# Designing a nanobody against a Myxococcota HTH domain protein

The target was a DNA binding HTH domain-containing protein from Myxococcota: MAVVLDDLNLHKAERLLCERALAEAGTIVEAAKLLGITRHALKRRIVKHGIEWPPRRDRGASDGDTPRESAPHLRPVVSGARA

The starting nanobody, numbered sequentially along its chain, was: QVQLQESGGGLVQAGSSLRLACAATGSTSNIDSMGWYRQAPGKQRGMVAIIFDDGDTEYADSVKGRFTISRDNAKNTVYLQMNSLKPEDTATYYCHAVQFREVGGNEEFFPYWGQGTQVTVSS

A model of the two together, with the target as the first chain:
């Protein structure tokens, strides 16, 4: 599994690694094993990095409700009825 | 679902204090953490402070010693006490909550955001 880094910021690198481990493992417990950290440590990082889990691929719910907003630096909300 | 409502922002002079509040309503029984993020014009939104369900806290380095996050579980409300404010603290402050759910051994994290409250610190 390869992760491409375009800068050496440790915060950014940590977020990318957490996202890739979650995507590969499919569960928090298994992702934490891939990262070599505890489940609790990964939970804290999910919260801190603003990672939504499970990820929405095809968005099942386009309704209005919870915004699709992710962490502030990921993707701004577009106004309107997206959902 | 969780709705977040911020209050307490405003315009103040450098060196002043403000206290922000964020009340959570709706399905609040599973909120794991609450916190504050901020975004100034032209910058990315960044973490300011988080308080977890066990009472542990984390702060951005730029606010340590000046800001204090606290939580009133009876009111489902998180507070940010902001002391010794500086012009660089000027930003829109967003409440953030993460709802945690465990279903059949699977864990889910759902983030929620408030609409934001403006804090402006003039010199």
């Amino acid at each position: 599994m390869a992760v491409v880094l375009d800068d050496l910021n440790l915060h950014k690198a940590e977020r990318l690694l957490c996202e890739r481990a979650l995507a590969e493992a499919g569960t928090i417990v298994e992702a934490a094993k891939l990262l070599g950290i505890t489940r609790h440590a990964l939970k804290r990082r999910i919260v801190k990095h603003g990672i939504e889990w499970p990820p929405r691929r095809d968005r099942g719910a386009s309704d209005g409700d919870t915004p699709r907003e992710s962490a502030p630096h990921l993707r701004p909300v577009v106004s309107g009825a997206r959902a | 679902q969780v709705q977040l409502q911020e209050s307490g922002g405003g315009l103040v002079q450098a060196g002043s204090s403000l206290r922000l509040a964020c009340a959570a309503t709706g399905s609040t029984s599973n909120i794991d953490s609450m916190g504050w993020y901020r975004q100034a014009p032209g910058k990315q939104r960044g973490m300011v402070a988080i308080i977890f369900d066990d009472g542990d806290t984390e702060y951005a380095d730029s606010v340590k010693g000046r800001f204090t996050i606290s939580r009133d579980n009876a009111k489902n409300t998180v507070y940010l006490q902001m002391n010794s404010l500086k012009p660089e603290d000027t930003a829109t402050y967003y409440c953030h909550a993460v709802q945690f759910r465990e279903v059949g051994g699977n864990e889910e994290f759902f983030p929620y955001w408030g609409q934001g409250t403006q804090v402006t610190v003039s010199s």

All structures and changes in binding were computed predictions, unconfirmed by measurement.

## 1. Asp54Asn/Asp56Leu

With Asp54Asn/Asp56Leu in the nanobody's CDR2, predicted affinity was higher, and both edits were kept. The starting design had no reliable placement on the target. Now Leu56 packed against target Arg44, and Asn54 grazed it. Leucine can lie along the hydrocarbon part of an arginine, which may have helped, but neither edit was tested alone.

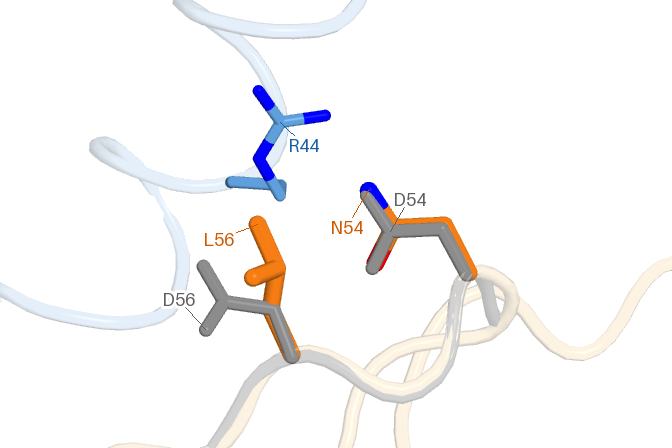
Asp54Asn/Asp56Leu near target Arg44, with the old binder overlaid on the new pose, old side chains gray, new ones orange and target residues blue. Dashes in these pictures mark polar contacts in a single prediction; only those that persist from model to model count as bonds in the text.

## 2. Val98Lys/Phe100Trp

The CDR3 mutant Val98Lys/Phe100Trp ranked far worse than the best design so far. Val98 had packed on target Val47, and Phe100 on target Ile28, Lys43, Ile46 and Val47. The mutant could not be placed with confidence. A charge or a larger ring could each have disrupted this mostly hydrophobic patch.

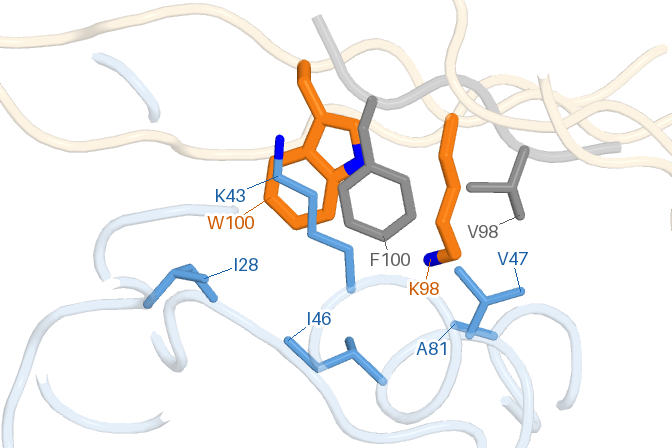
Val98Lys/Phe100Trp with target Ile28, Lys43, Ile46 and Val47.

## 3. Asn54Thr

Asn54Thr, in CDR2, was expected to reduce affinity. Asparagine had brushed target Arg44, whereas threonine made no lasting contact, and the binder shifted. So faint a contact hardly explained the loss.

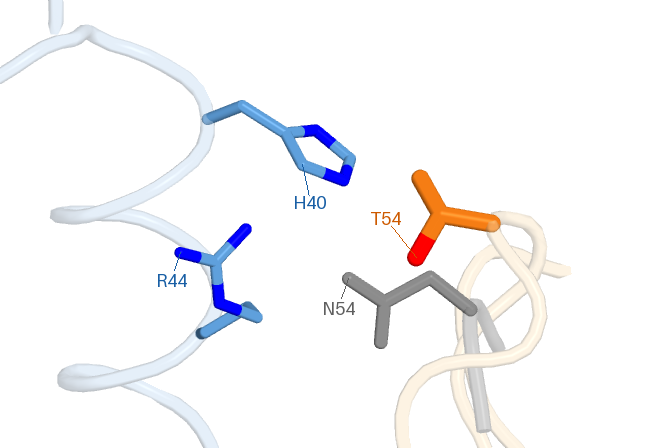
Asn54Thr with target His40 and Arg44.

## 4. Asp53Leu/Pro111Met

Predicted affinity was much lower for Asp53Leu/Pro111Met, which had no dependable pose. Asp53 in CDR2 had made no steady target contact, and Pro111 in CDR3 had only skimmed target His73. The contacts did not account for the result, though either residue may have supported its loop's shape.

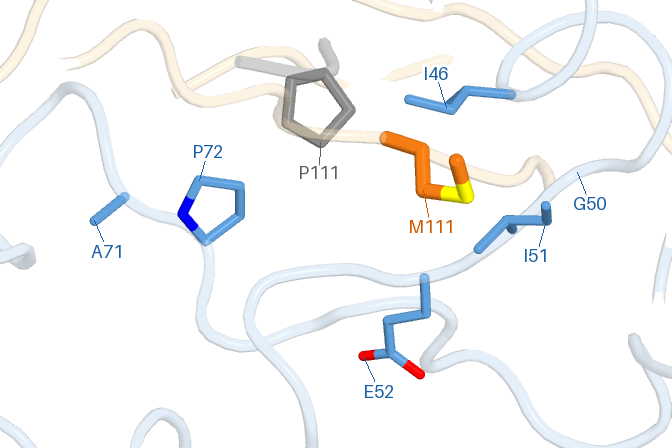
Pro111Met with target Gly50, Ile51, Glu52 and Pro72.

## 5. Val98Ile

Val98Ile ranked worse. Isoleucine still packed on target Val47, but the pose moved and the binder's Phe100 lost its packing on target Ile46 and Val47. The extra carbon probably crowded a snug part of the CDR3 interface.

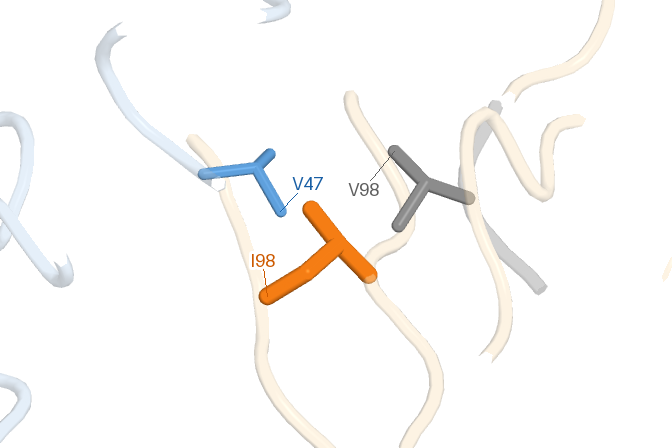
Val98Ile beside target Val47.

## 6. Ser27Leu/Phe109Tyr

Ser27Leu/Phe109Tyr was expected to enhance affinity and became the best design so far. Position 27, in CDR1, had no steady target contact before or after. In CDR3, Tyr109 kept phenylalanine's packing on target Ile46 and Trp53 and its backbone-to-backbone hydrogen bond with Trp53, and it also reached Val47. The pose shifted, costing the binder's Glu107 a backbone hydrogen bond to Trp53. The added packing may have helped, but the two edits were not separated.

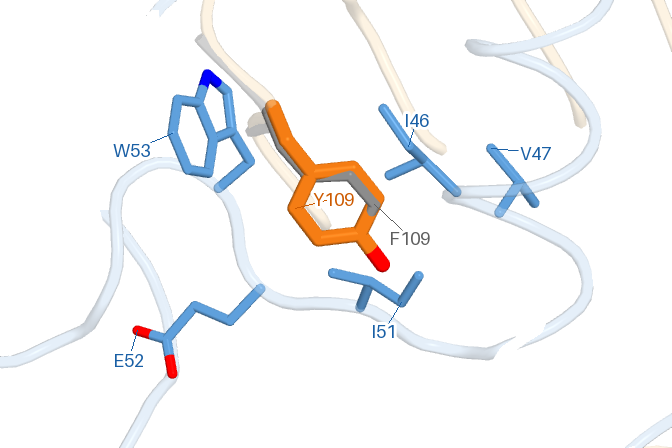
Phe109Tyr with target Ile46, Val47 and Trp53, the old binder overlaid on the new pose.

## 7. Phe52Gly/Glu58Gln

Phe52Gly/Glu58Gln, both in CDR2, ranked far worse and left the placement uncertain. Phe52 had rested on target Arg44 and Val47, and Glu58 on target Lys48. Glycine removed the ring entirely, while glutamine removed a negative charge beside a basic helix. Either could have contributed.

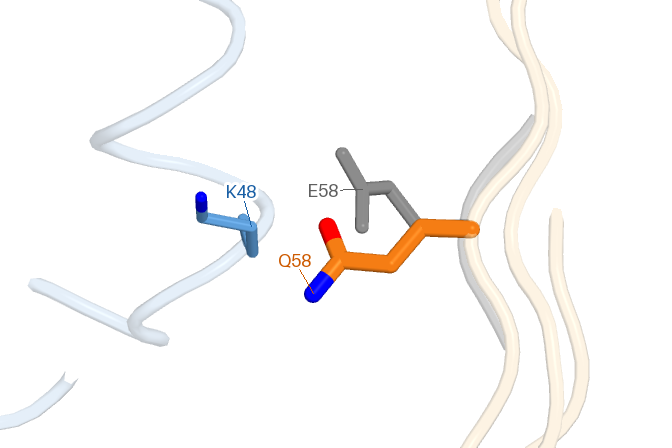
Glu58Gln near target Lys48, with the mutant overlaid on the earlier pose.

## 8. Phe100Tyr/Glu107Arg

For Phe100Tyr/Glu107Arg in CDR3, predicted affinity was far lower, and no reliable pose emerged. Glu107 had formed salt bridges with target Arg39 and Lys43, which an arginine would be expected to repel. Tyrosine also brought a hydroxyl to the hydrophobic patch under Phe100, so charge reversal was not the only possible cause.

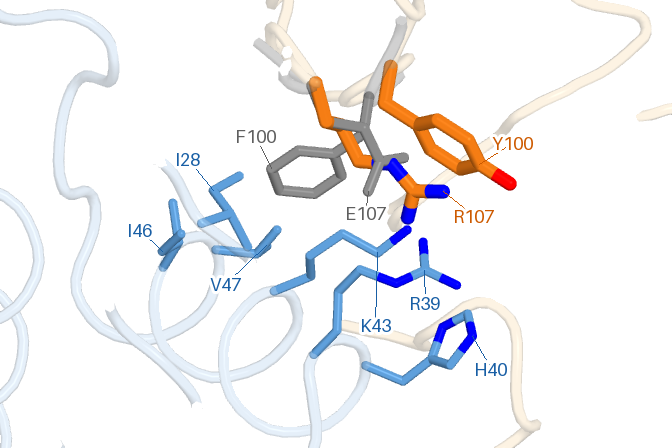
Phe100Tyr/Glu107Arg with target Ile28, Arg39, Lys43, Ile46 and Val47, the mutant overlaid on the earlier pose.

## 9. Val98Ile/Phe100His

Val98Ile/Phe100His was expected to reduce affinity sharply, and the model found no convincing placement. Both original residues had packed on target Val47. Val98Ile alone had been less damaging in an earlier background, suggesting that the smaller, more polar histidine was also a poor substitute for Phe100.

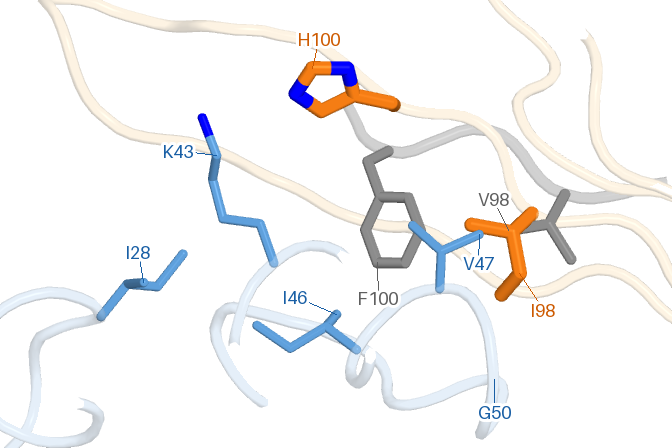
Val98Ile/Phe100His with target Ile28, Lys43, Ile46 and Val47.

## 10. Glu107Asp/Pro111Phe

The CDR3 pair Glu107Asp/Pro111Phe ranked much worse. Asp107 kept the salt bridges to target Arg39 and Lys43, adding packing on Lys43 and a backbone hydrogen bond to Trp53. Phe111 reached target Val78, where proline had no steady contact. The pose shifted and the binder's Tyr109 left Val47, but these contacts did not explain so large a drop.

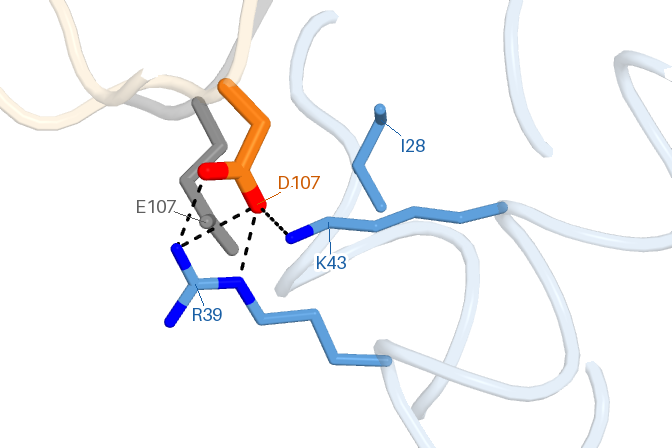
Glu107Asp with target Ile28, Arg39 and Lys43.

## 11. Pro111Arg

With Pro111Arg, predicted affinity was lower. Unlike proline, arginine touched target Val77, though only lightly. As the binder moved, its Tyr109 lost packing on target Val47 and gained a hydrogen bond to the Ile51 backbone. Proline restricts backbone rotation, so replacing it may have loosened CDR3.

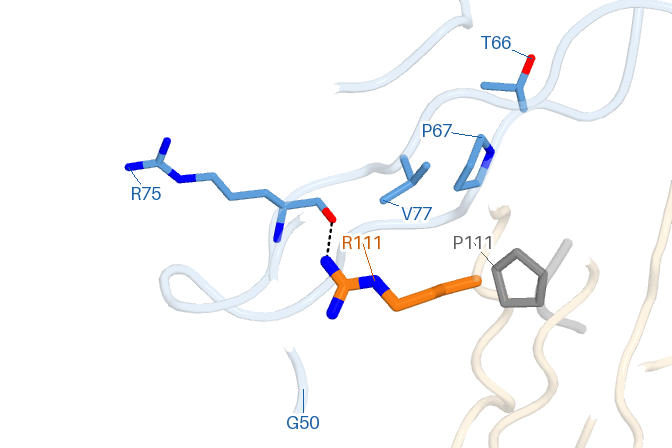
Pro111Arg with target Gly50, Arg75 and Val77.

## 12. Glu58Phe

Glu58Phe, in CDR2, ranked worse. Phenylalanine packed on target Lys48 as glutamate had. In the shifted pose, the binder's Glu107 regained its backbone hydrogen bond to target Trp53, while Tyr109 came away from Val47. Glutamate's charge may have suited the neighboring lysine, although no salt bridge was modelled there.

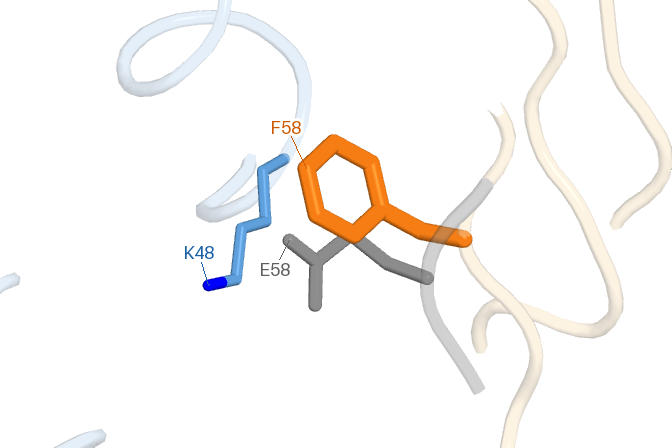
Glu58Phe beside target Lys48.

## 13. Pro111Leu

Pro111Leu was expected to reduce affinity. Leucine made a new contact with target Leu74, and the binder's Glu107 recovered its backbone hydrogen bond to Trp53. However, the pose moved, and Tyr109 lost both its Val47 packing and its backbone pairing with Trp53. Charged and hydrophobic replacements had now each fared worse, consistent with a structural role for proline.

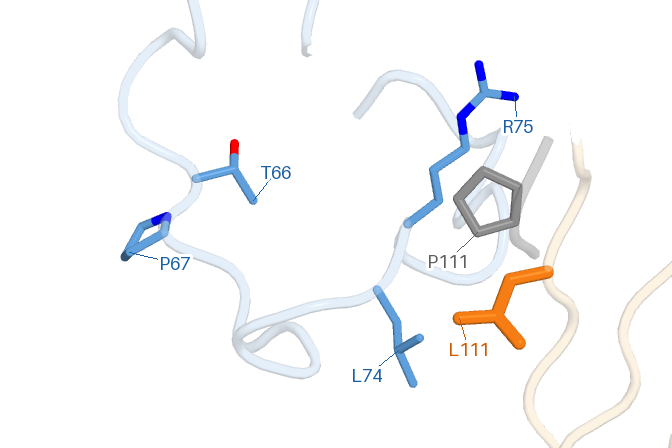
Pro111Leu with target Leu74 and Arg75.

## 14. Ile50Tyr/Glu108Met

Predicted affinity was substantially lower with Ile50Tyr/Glu108Met, whose pose was unreliable. Ile50 in CDR2 had packed on target Val47, and Glu108 in CDR3 on target Pro54. Tyrosine may have been too bulky beside Val47, and methionine removed a charge facing a basic protein. Their effects could not be told apart.

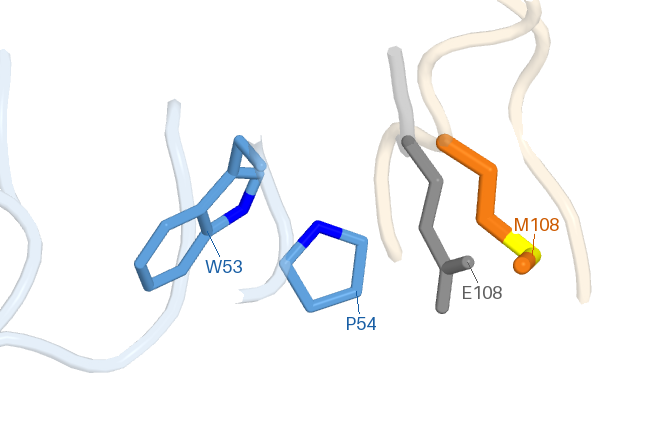
Glu108Met with target Trp53 and Pro54, the mutant overlaid on the earlier pose.

## 15. Asn54Tyr

Asn54Tyr ranked worse. Like threonine earlier, tyrosine lost the light touch on target Arg44, formed no stable contact and shifted the pose. Asparagine tolerates unusual backbone angles and may have suited the CDR2 turn better than either.

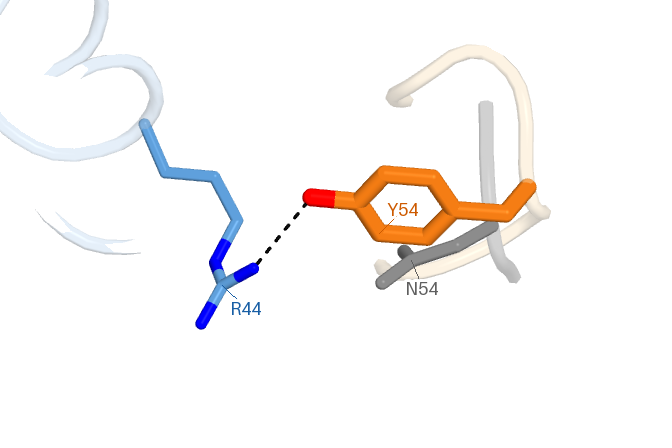
Asn54Tyr near target Arg44.

## 16. Phe100Ala

Phe100Ala was expected to reduce affinity greatly. Alanine kept none of the ring's packing on target Ile28, Lys43, Ile46 and Val47, and the binder slid. Its Ile50 moved from target Val47 to Lys48, Leu56 left Arg44, Asn106 left Thr27, and Pro111 met Glu52. This single edit suggested that the ring anchored both CDR3 and CDR2 on the target.

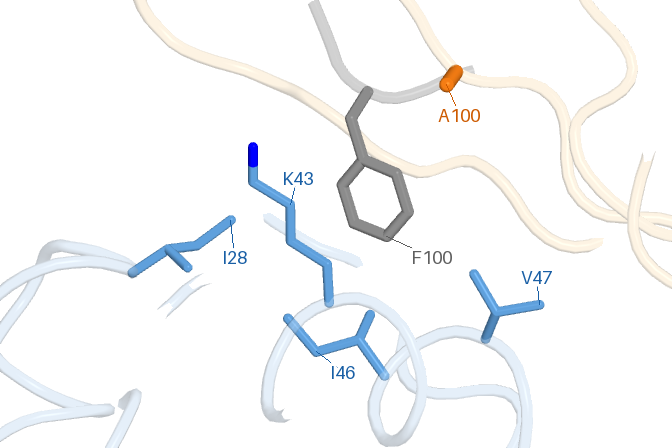
Phe100Ala with target Ile28, Lys43, Ile46 and Val47.

## 17. Phe52Arg

The CDR2 edit Phe52Arg ranked far worse, leaving no trustworthy pose. Phenylalanine had covered target Arg44 and Val47. Arginine probably set like charges together while giving up hydrophobic packing. The earlier mutant containing Gly52 had also lacked this ring and fared similarly.

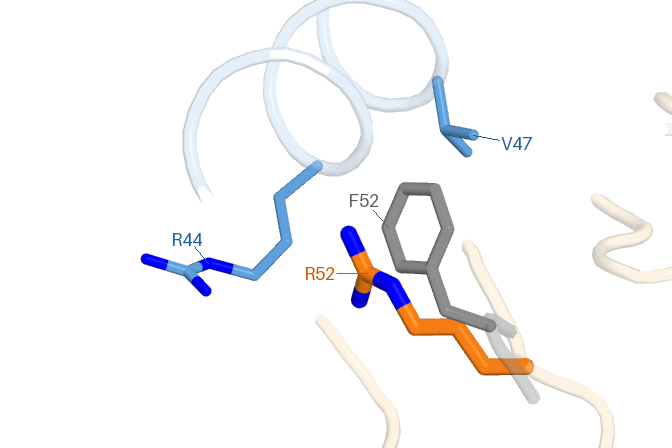
Phe52Arg with target Arg44 and Val47.

## 18. Tyr109Lys

With Tyr109Lys in CDR3, predicted affinity was much higher, and the edit was kept. Lysine gave up tyrosine's packing on target Ile46 and Val47 but retained the packing and backbone pairing with Trp53. It also formed a hydrogen bond to the target's Ile51 backbone. The pose adjusted, and the binder's Glu107 regained its backbone hydrogen bond to Trp53. Lysine's flexible chain probably let it lie against the tryptophan while its amine reached a backbone carbonyl just past the helix end, where positive charge is often welcome.

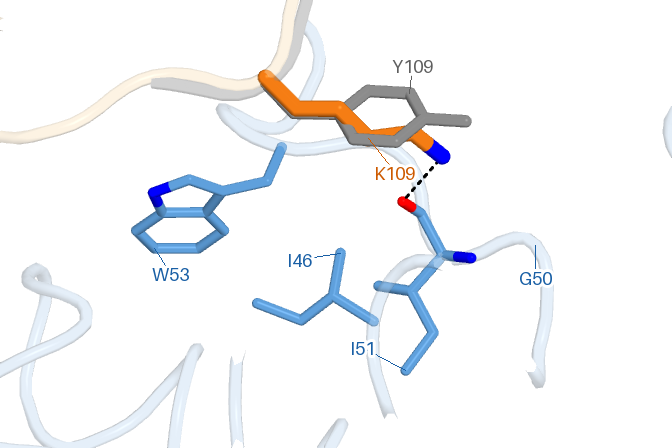
Tyr109Lys with target Ile46, Gly50, Ile51 and Trp53, the old binder overlaid on the new pose.

## The final design and the target's preferences

The best design overall carried Ser27Leu/Asp54Asn/Asp56Leu/Phe109Lys, ranked far better than the start and had a confidently predicted interface: QVQLQESGGGLVQAGSSLRLACAATGLTSNIDSMGWYRQAPGKQRGMVAIIFDNGLTEYADSVKGRFTISRDNAKNTVYLQMNSLKPEDTATYYCHAVQFREVGGNEEKFPYWGQGTQVTVSS

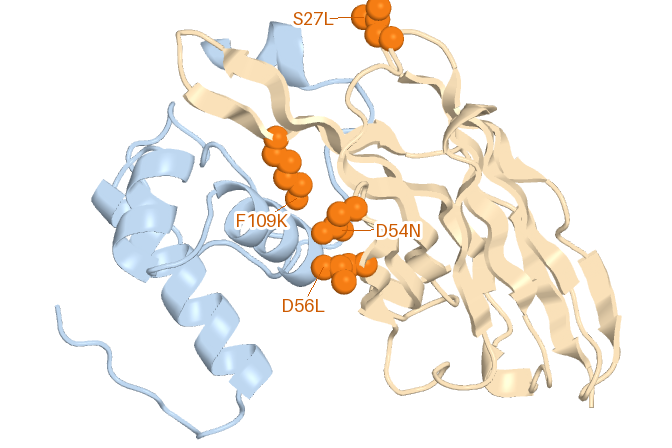
The final complex, with the target pale blue, the binder pale orange and side chains that differ from the start as orange spheres.

The predictions favored closely fitted hydrophobic side chains around target Val47. Binder Phe100 covered the patch formed by Ile28, Lys43, Ile46 and Val47, supported by Val98 and Ile50, while Phe52 and Leu56 lay against target Arg44.

Around this core, the favored design set acids against the target's basic residues: Glu107 paired with Arg39 and Lys43, Asp32 paired with Lys43, and Glu58 packed on Lys48. Binder Asn106 and Glu108 rested on target Thr27 and Pro54. At position 109, lysine was preferred to tyrosine, engaging the loop at target Ile51 and Trp53. Asn54 and Pro111 outranked their single replacements despite little direct contact.

The predictions argued against losing the rings at binder positions 52 and 100, enlarging Val98, placing positive charge opposite target Arg44, and trading Pro111 for contacts with the target's tail. Charge reversal at 107 and extra bulk at 50 also looked unfavorable, although each was tested only alongside another edit.